# Substitutions in a nanobody against phosphoribosyl-AMP cyclohydrolase

The target was phosphoribosyl-AMP cyclohydrolase from Caulobacter sp.

Target sequence: MTVSSIFPPAADKTALERGAAIMPRFDANGLVAAIAQHADTGEILMFAWMNDEALKLTLDTGIAHYFSRSRNSLWKKGETSGQLQIVTELRIDCDQDAVLIKVRPQGDGGACHVGFRSCFYRVWENGALVEREA

Starting nanobody, numbered sequentially along the chain: DVQLVESGGGLVQAGGSLGLSCAASGTTIEYNFMGWYRQAPGKQREMVATSRYGRSPIYADSAKGRFTISRDNAKNTVYLQMNSLKPEDTAVYYCNYRVGLGDHDEIGYWGQGTQVTVSS

Co-folded model of the target and the binder:
């Protein structure tokens, strides 16, 4: 667990699971999992990571920010592509190591750089991955 | 290094047709997302048509049945054929290219745009 200068650690299990404070349990790399869900359709759009700065910016701005492990840096989703993710609701799981953000994607409405609405565009079926988009 | 150059814009009467081109350099477009977007004065940029490798194009409702996106991979160029043009199609049209950087990170490239003006 990595200590954040932005978010307090939980004092105990009850505070973590039932308390009112956001106390994310960042992993050894300073990250929590983030799931983006379409606010209107309920479709799961993508899975990504947030460090403490990305989570803070997401909360403060209402625009999804993630941590890019490939670039080892913060990134604002859609900043260059125009596909910003406007956050309508943020949820955190029971032990605060994952967030679910409900978003309205801007631009062409997709979350995936290859052009699909969801990054989960392949289905495991009969021993192979098959592309299937709604 | 990546550059996108739109061409083919101009003035056309309502009901007319216009073909736009977007030539890419510094990259190969074949396996990547390409799109056409437009922005009218005082409005937000909006999607018009998108092209994905191995998939049917997606069109905005305002463009369906009138516009056709296509590619020529040998010329590294994407096209937008616009038919039955209306005054409300007046806008600057932009080409968009996207590439993934891993971990769902991405970068989008934009051309400088080409003006389309449809007179009544």
């Amino acid at each position: 667990m990595t200590v954040s200068s932005i978010f307090p650690p939980a004092a105990d299990k009850t505070a973590l699971e039932r308390g009112a404070a956001i106390m994310p349990r960042f992993d050894a790399n300073g990250l929590v999992a983030a799931i983006a869900q379409h606010a209107d359709t309920g479709e799961i759009l993508m899975f990504a990571w947030m460090n403490d700065e990305a989570l803070k910016l997401t909360l403060d701005t209402g625009i999804a920010h993630y941590f890019s492990r490939s670039r080892n840096s913060l990134w604002k989703k859609g900043e260059t592509s125009g596909q910003l993710q406007i956050v309508t609701e943020l949820r955190i799981d029971c032990d605060q190591d994952a967030v679910l953000i409900k978003v309205r994607p801007q631009g062409d409405g997709g979350a995936c750089h290859v052009g699909f609405r969801s990054c989960f565009y392949r289905v495991w079926e009969n021993g192979a991955l098959v592309e299937r988009e709604a | 290094d990546v550059q996108l150059v739109e061409s083919g814009g101009g003035l056309v009467q309502a009901g007319g047709s216009l073909g736009l081109s977007c030539a890419a350099s510094g990259t190969t477009i074949e396996y990547n997302f390409m799109g056409w977007y437009r922005q009218a004065p005082g409005k937000q940029r909006e999607m018009v048509a998108t092209s994905r490798y191995g998939r049917s194009p997606i069109y905005a409702d305002s463009a369906k049945g009138r516009f056709t996106i296509s590619r020529d991979n040998a010329k590294n160029t994407v096209y937008l054929q616009m038919n039955s043009l209306k005054p409300e199609d007046t806008a600057v049209y932009y080409c968009n290219y996207r590439v993934g950087l891993g971990d769902h990170d991405e970068i989008g490239y934009w051309g400088q745009g080409t003006q389309v003006t449809v007179s009544s």

The structures and binding effects described here, however plausible, were computed rather than measured.

1. With E106→L, predicted binding weakened relative to the starting design. This CDR3 glutamate had formed a salt bridge with target K77, hydrogen-bonded to target S81 and rested against target H113. The variant could not be placed reliably, but leucine offers neither a charge nor a side-chain hydrogen bond, which probably suited this polar site poorly.

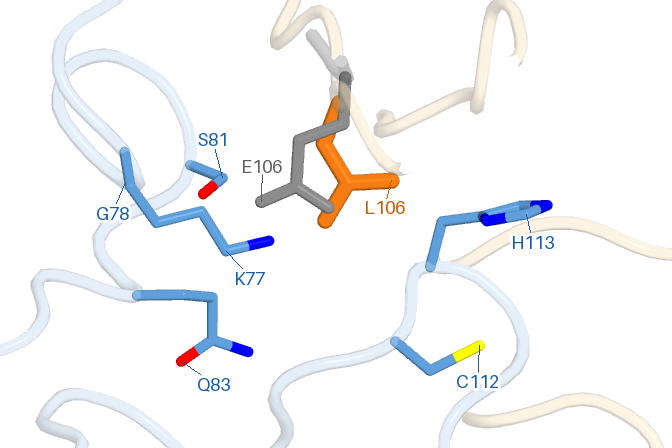
E106→L near target K77, S81 and H113, with the old side chain gray, the new one orange and target residues blue. In every panel, a dashed line is a polar contact in that particular model; the text counts only contacts that most of the models share.

2. For this binder, D105→Q was predicted to help binding, and it became the running best. The CDR3 aspartate had hydrogen-bonded to target S68, paired with target R71 and lain against target W75. Glutamine kept only the W75 contact, while framework Y37 gained a hydrogen bond to target Q83 and joined binder M47 against target G107. Other contacts were lost, so the gain had no clear single cause.

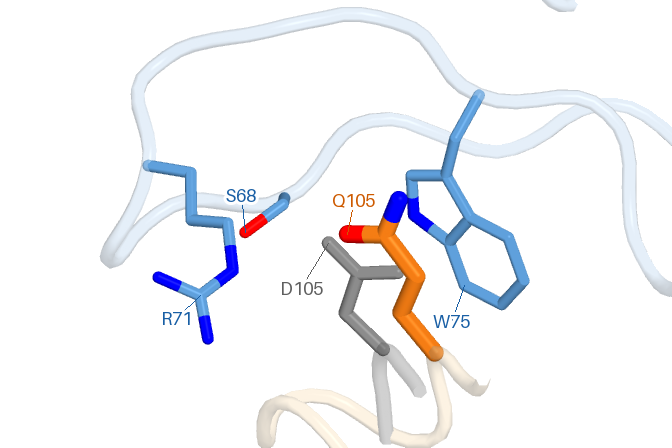
D105→Q beside target S68, R71 and W75.

3. Compared with the running best, E106→R + G108→P came out far worse in the prediction. Binder E106 had paired with target K77, and the backbone of binder G108 had hydrogen-bonded to target T80. No dependable structure emerged. Arginine could repel the lysine, and proline restricts the backbone and lacks an amide hydrogen, so either might have been responsible.

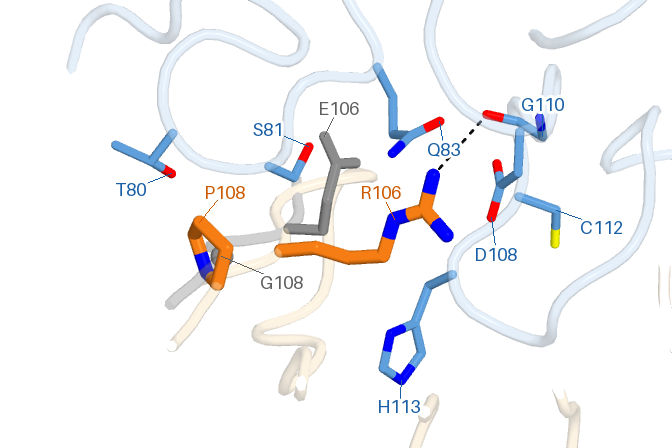
E106→R + G108→P with target T80, S81, Q83 and H113.

4. R98→N + D103→E left the binder's modelled hold on the target far looser than that of the running best. In CDR3, R98 had formed a salt bridge with target D108, and D103 had hydrogen-bonded along target S68, R69 and S70. Asparagine removes a charge and glutamate lengthens a possibly close-fitting side chain, but the variant's placement was uncertain and their effects could not be separated.

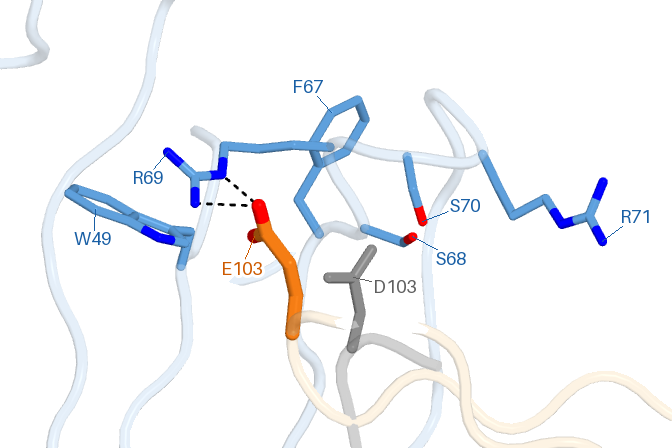
D103→E near target S68, R69, S70 and R71.

5. With F33→Q + L101→T, predicted binding improved, and both substitutions were carried forward. In CDR1, phenylalanine had lain against target H113, V114 and G115, whereas glutamine hydrogen-bonded to the backbone of the first two. In CDR3, threonine only grazed target S70 and R71, giving up leucine's closer contact with R71. This design alone could not show which change mattered.

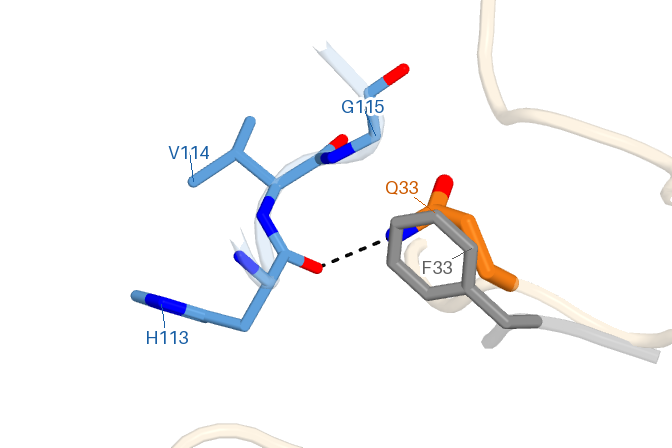
F33→Q beside target H113, V114 and G115.

6. For this binder, Q33→F was predicted to hinder binding greatly. Restoring phenylalanine traded the hydrogen bonds to the target backbone for ring contacts with target V114 and G115. Because binder T101 stayed in place, this reversal isolated position 33 and suggested that removing the ring had driven the previous gain.

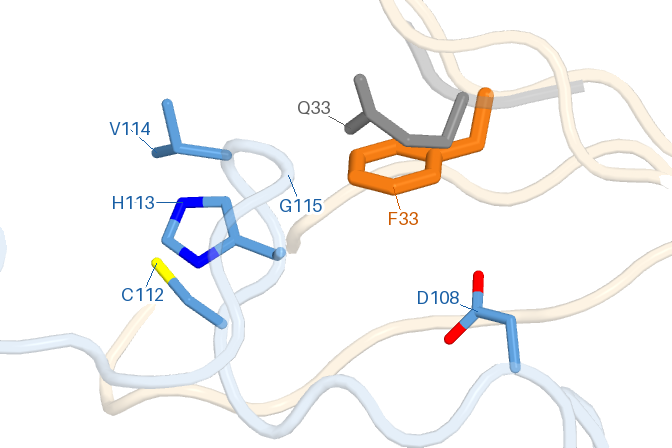
Q33→F with target H113, V114 and G115.

7. Set against the running best, Q33→A was computed to be better and was kept. Glutamine's hydrogen bonds gave way to a direct backbone-to-backbone bond with target H113. Binder Y31 also reached target V114 and binder R52 paired with target E133, although some hydrogen bonds elsewhere disappeared. Alanine over glutamine over phenylalanine suggested that a small side chain let the two backbones approach.

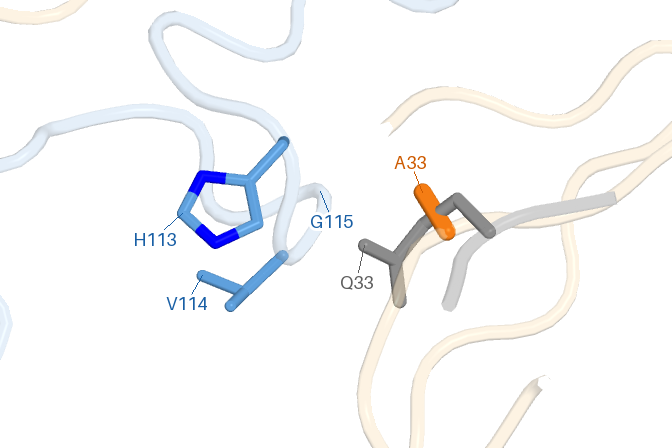
Q33→A next to target H113, V114 and G115.

8. T101→W left the predicted hold on the target about as it was, so threonine stayed. Tryptophan leaned on target R71, but the backbone hydrogen bond to target S70 was lost. Gains and losses here and elsewhere may have cancelled, leaving no advantage for the larger side chain.

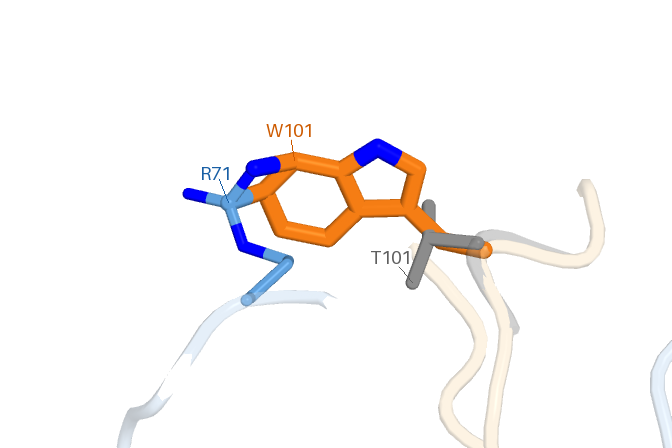
T101→W beside target R71.

9. With D103→Y + G108→L, predicted binding weakened sharply. Binder D103 had made a salt bridge with target R69 and hydrogen bonds to the adjoining backbone, while binder G108 had bonded to target T80. The variant had no trustworthy pose. Both substitutions added bulk and one removed a charge, so crowding and lost pairing were both plausible.

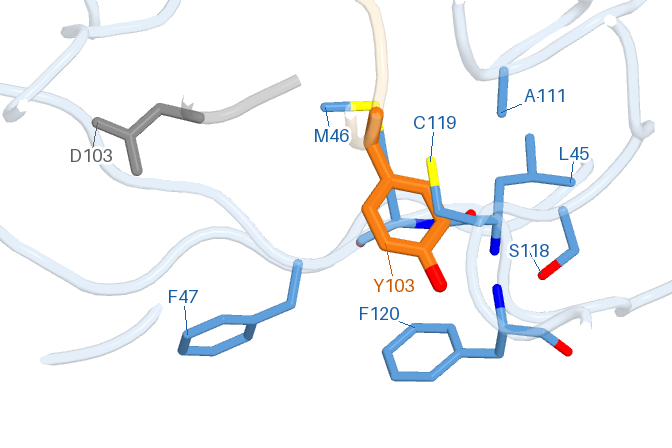
D103→Y, with the variant laid onto the earlier design's pose, near target M46, F47 and C119.

10. For this binder, Y31→V + T101→P was expected to hinder binding. In CDR1, the shorter valine scarcely reached target V114, where tyrosine had rested. Proline met target R71 but lost the backbone hydrogen bond to target S70. Tryptophan had lost that bond without penalty, so its loss alone seemed an insufficient explanation, and neither substitution could be singled out.

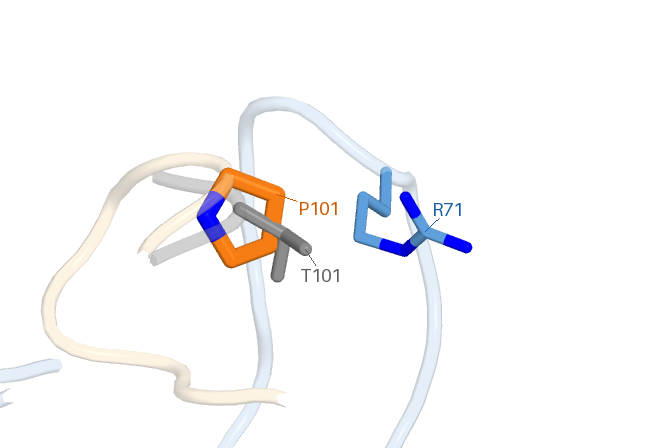
T101→P beside target R71.

11. Relative to the running best, R55→K was computed to be about equivalent and was not adopted. Both CDR2 side chains lay against target F116, but only arginine formed a salt bridge with target E133. That charge pair apparently added little.

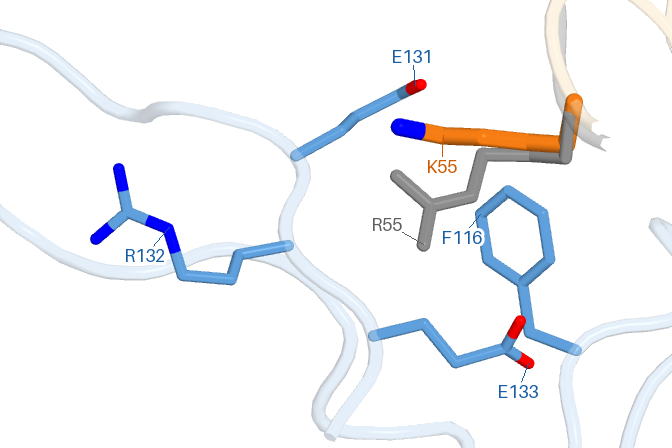
R55→K with target F116, E131 and E133.

12. V99→T left the modelled hold essentially unchanged, and valine was retained. Both residues only brushed target H113. They are similar in size and branching, and the added hydroxyl found no steady target partner from this CDR3 position.

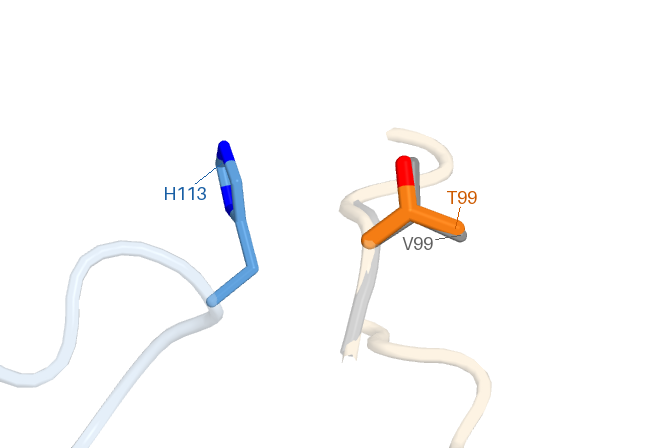
V99→T near target H113.

13. With D103→I, predicted binding weakened. Isoleucine made only glancing contact with target R69 and W75, losing aspartate's salt bridge to R69 and its hydrogen bonds to the target backbone at R69 and S70. As a single substitution, it supported the inference that this polar, positively charged target loop preferred a short acidic partner.

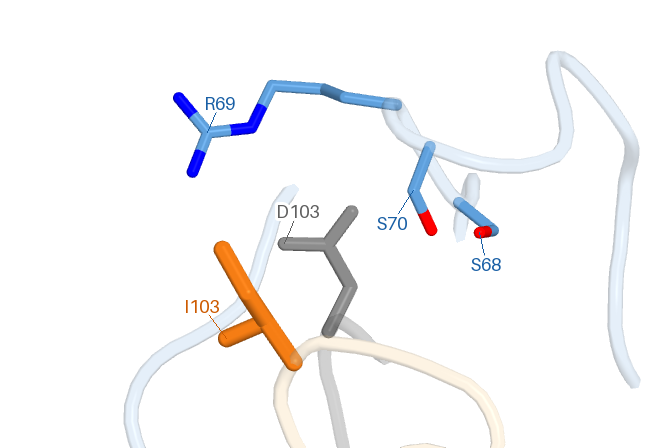
D103→I beside target S68, R69 and S70.

14. For this binder, I107→Q was predicted to help binding, giving a new running best. Isoleucine had hardly reached target T80 from CDR3, whereas glutamine settled against it. A longer, more flexible polar side chain may have fitted better beside the threonine, even though binder D103 lost a hydrogen bond to the backbone of target S70.

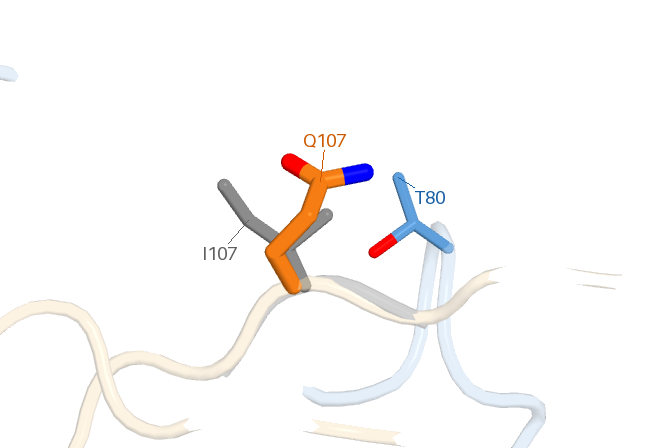
I107→Q next to target T80.

15. Against the running best, N96→D came out worse in the prediction. This CDR3 asparagine had hydrogen-bonded to the backbone of target S81, while aspartate kept no stable target contact. Their shapes are nearly identical, but aspartate is charged and lacks the amide's hydrogen-bond donor, which a backbone carbonyl would need.

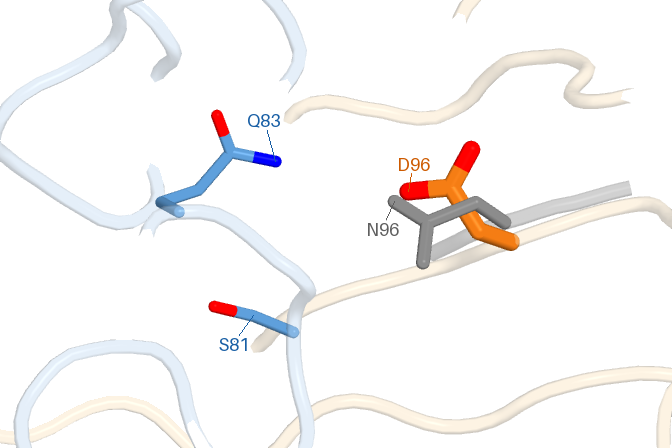
N96→D near target S81 and Q83.

16. N96→L + G100→N left the computed hold looser than that of the running best. Leucine touched target S81 without asparagine's hydrogen bond, and the new asparagine at binder position 100 pressed against target H113, which glycine had only skimmed. The result was consistent with a need for a donor at position 96, but added bulk at 100 could also have contributed.

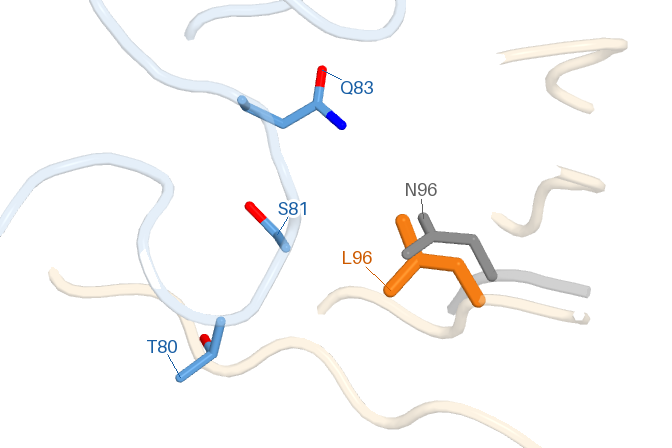
N96→L with target T80, S81 and Q83.

17. With G108→H, predicted binding weakened greatly. Histidine lay against target S81, but the backbone hydrogen bond to target T80 vanished, as did contacts made by binder Y31, Y37 and N96. Despite some new contacts elsewhere, a bulky side chain here probably disturbed the fit, in keeping with the poor results of the paired designs containing proline or leucine at this position.

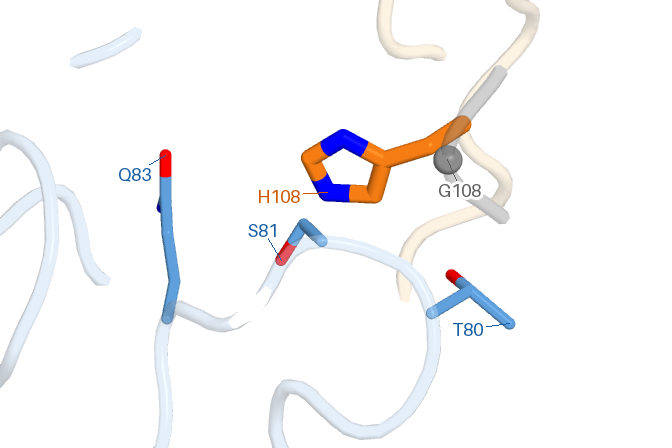
G108→H beside target T80, S81 and Q83.

The best design overall was design 14, which carried F33→A + L101→T + D105→Q + I107→Q. It was predicted to bind far better than the starting nanobody, and its interface was modelled with confidence.

Final sequence: DVQLVESGGGLVQAGGSLGLSCAASGTTIEYNAMGWYRQAPGKQREMVATSRYGRSPIYADSAKGRFTISRDNAKNTVYLQMNSLKPEDTAVYYCNYRVGTGDHQEQGYWGQGTQVTVSS

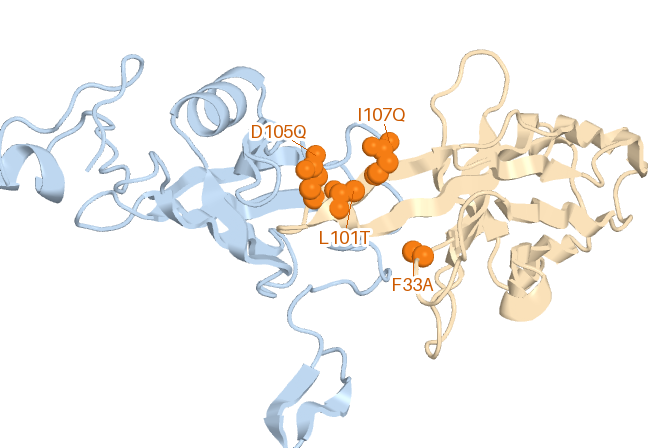
The whole final complex, with the target pale blue, the binder pale orange and side chains that differ from the start as orange spheres.

The predictions favored a binder whose CDR3 met the target's loops with matched polar groups. Binder D103 and E106 supplied acids for target R69 and K77, and binder N96 offered an amide to the backbone of target S81. Binder R98 paired with target D108 and binder H104 rested on target M46 and C119, though neither was tested alone. The gains came with a small residue at binder position 33, beside the backbone of target H113, and with glutamines at 105 and 107, against target W75 and T80.

Binder positions 55, 99 and 101 tolerated the single substitutions tried. The predictions favored keeping glycine at binder position 108, and avoiding an aromatic ring at 33, an acid at 96, and hydrophobic replacements for the acids at 103 and 106.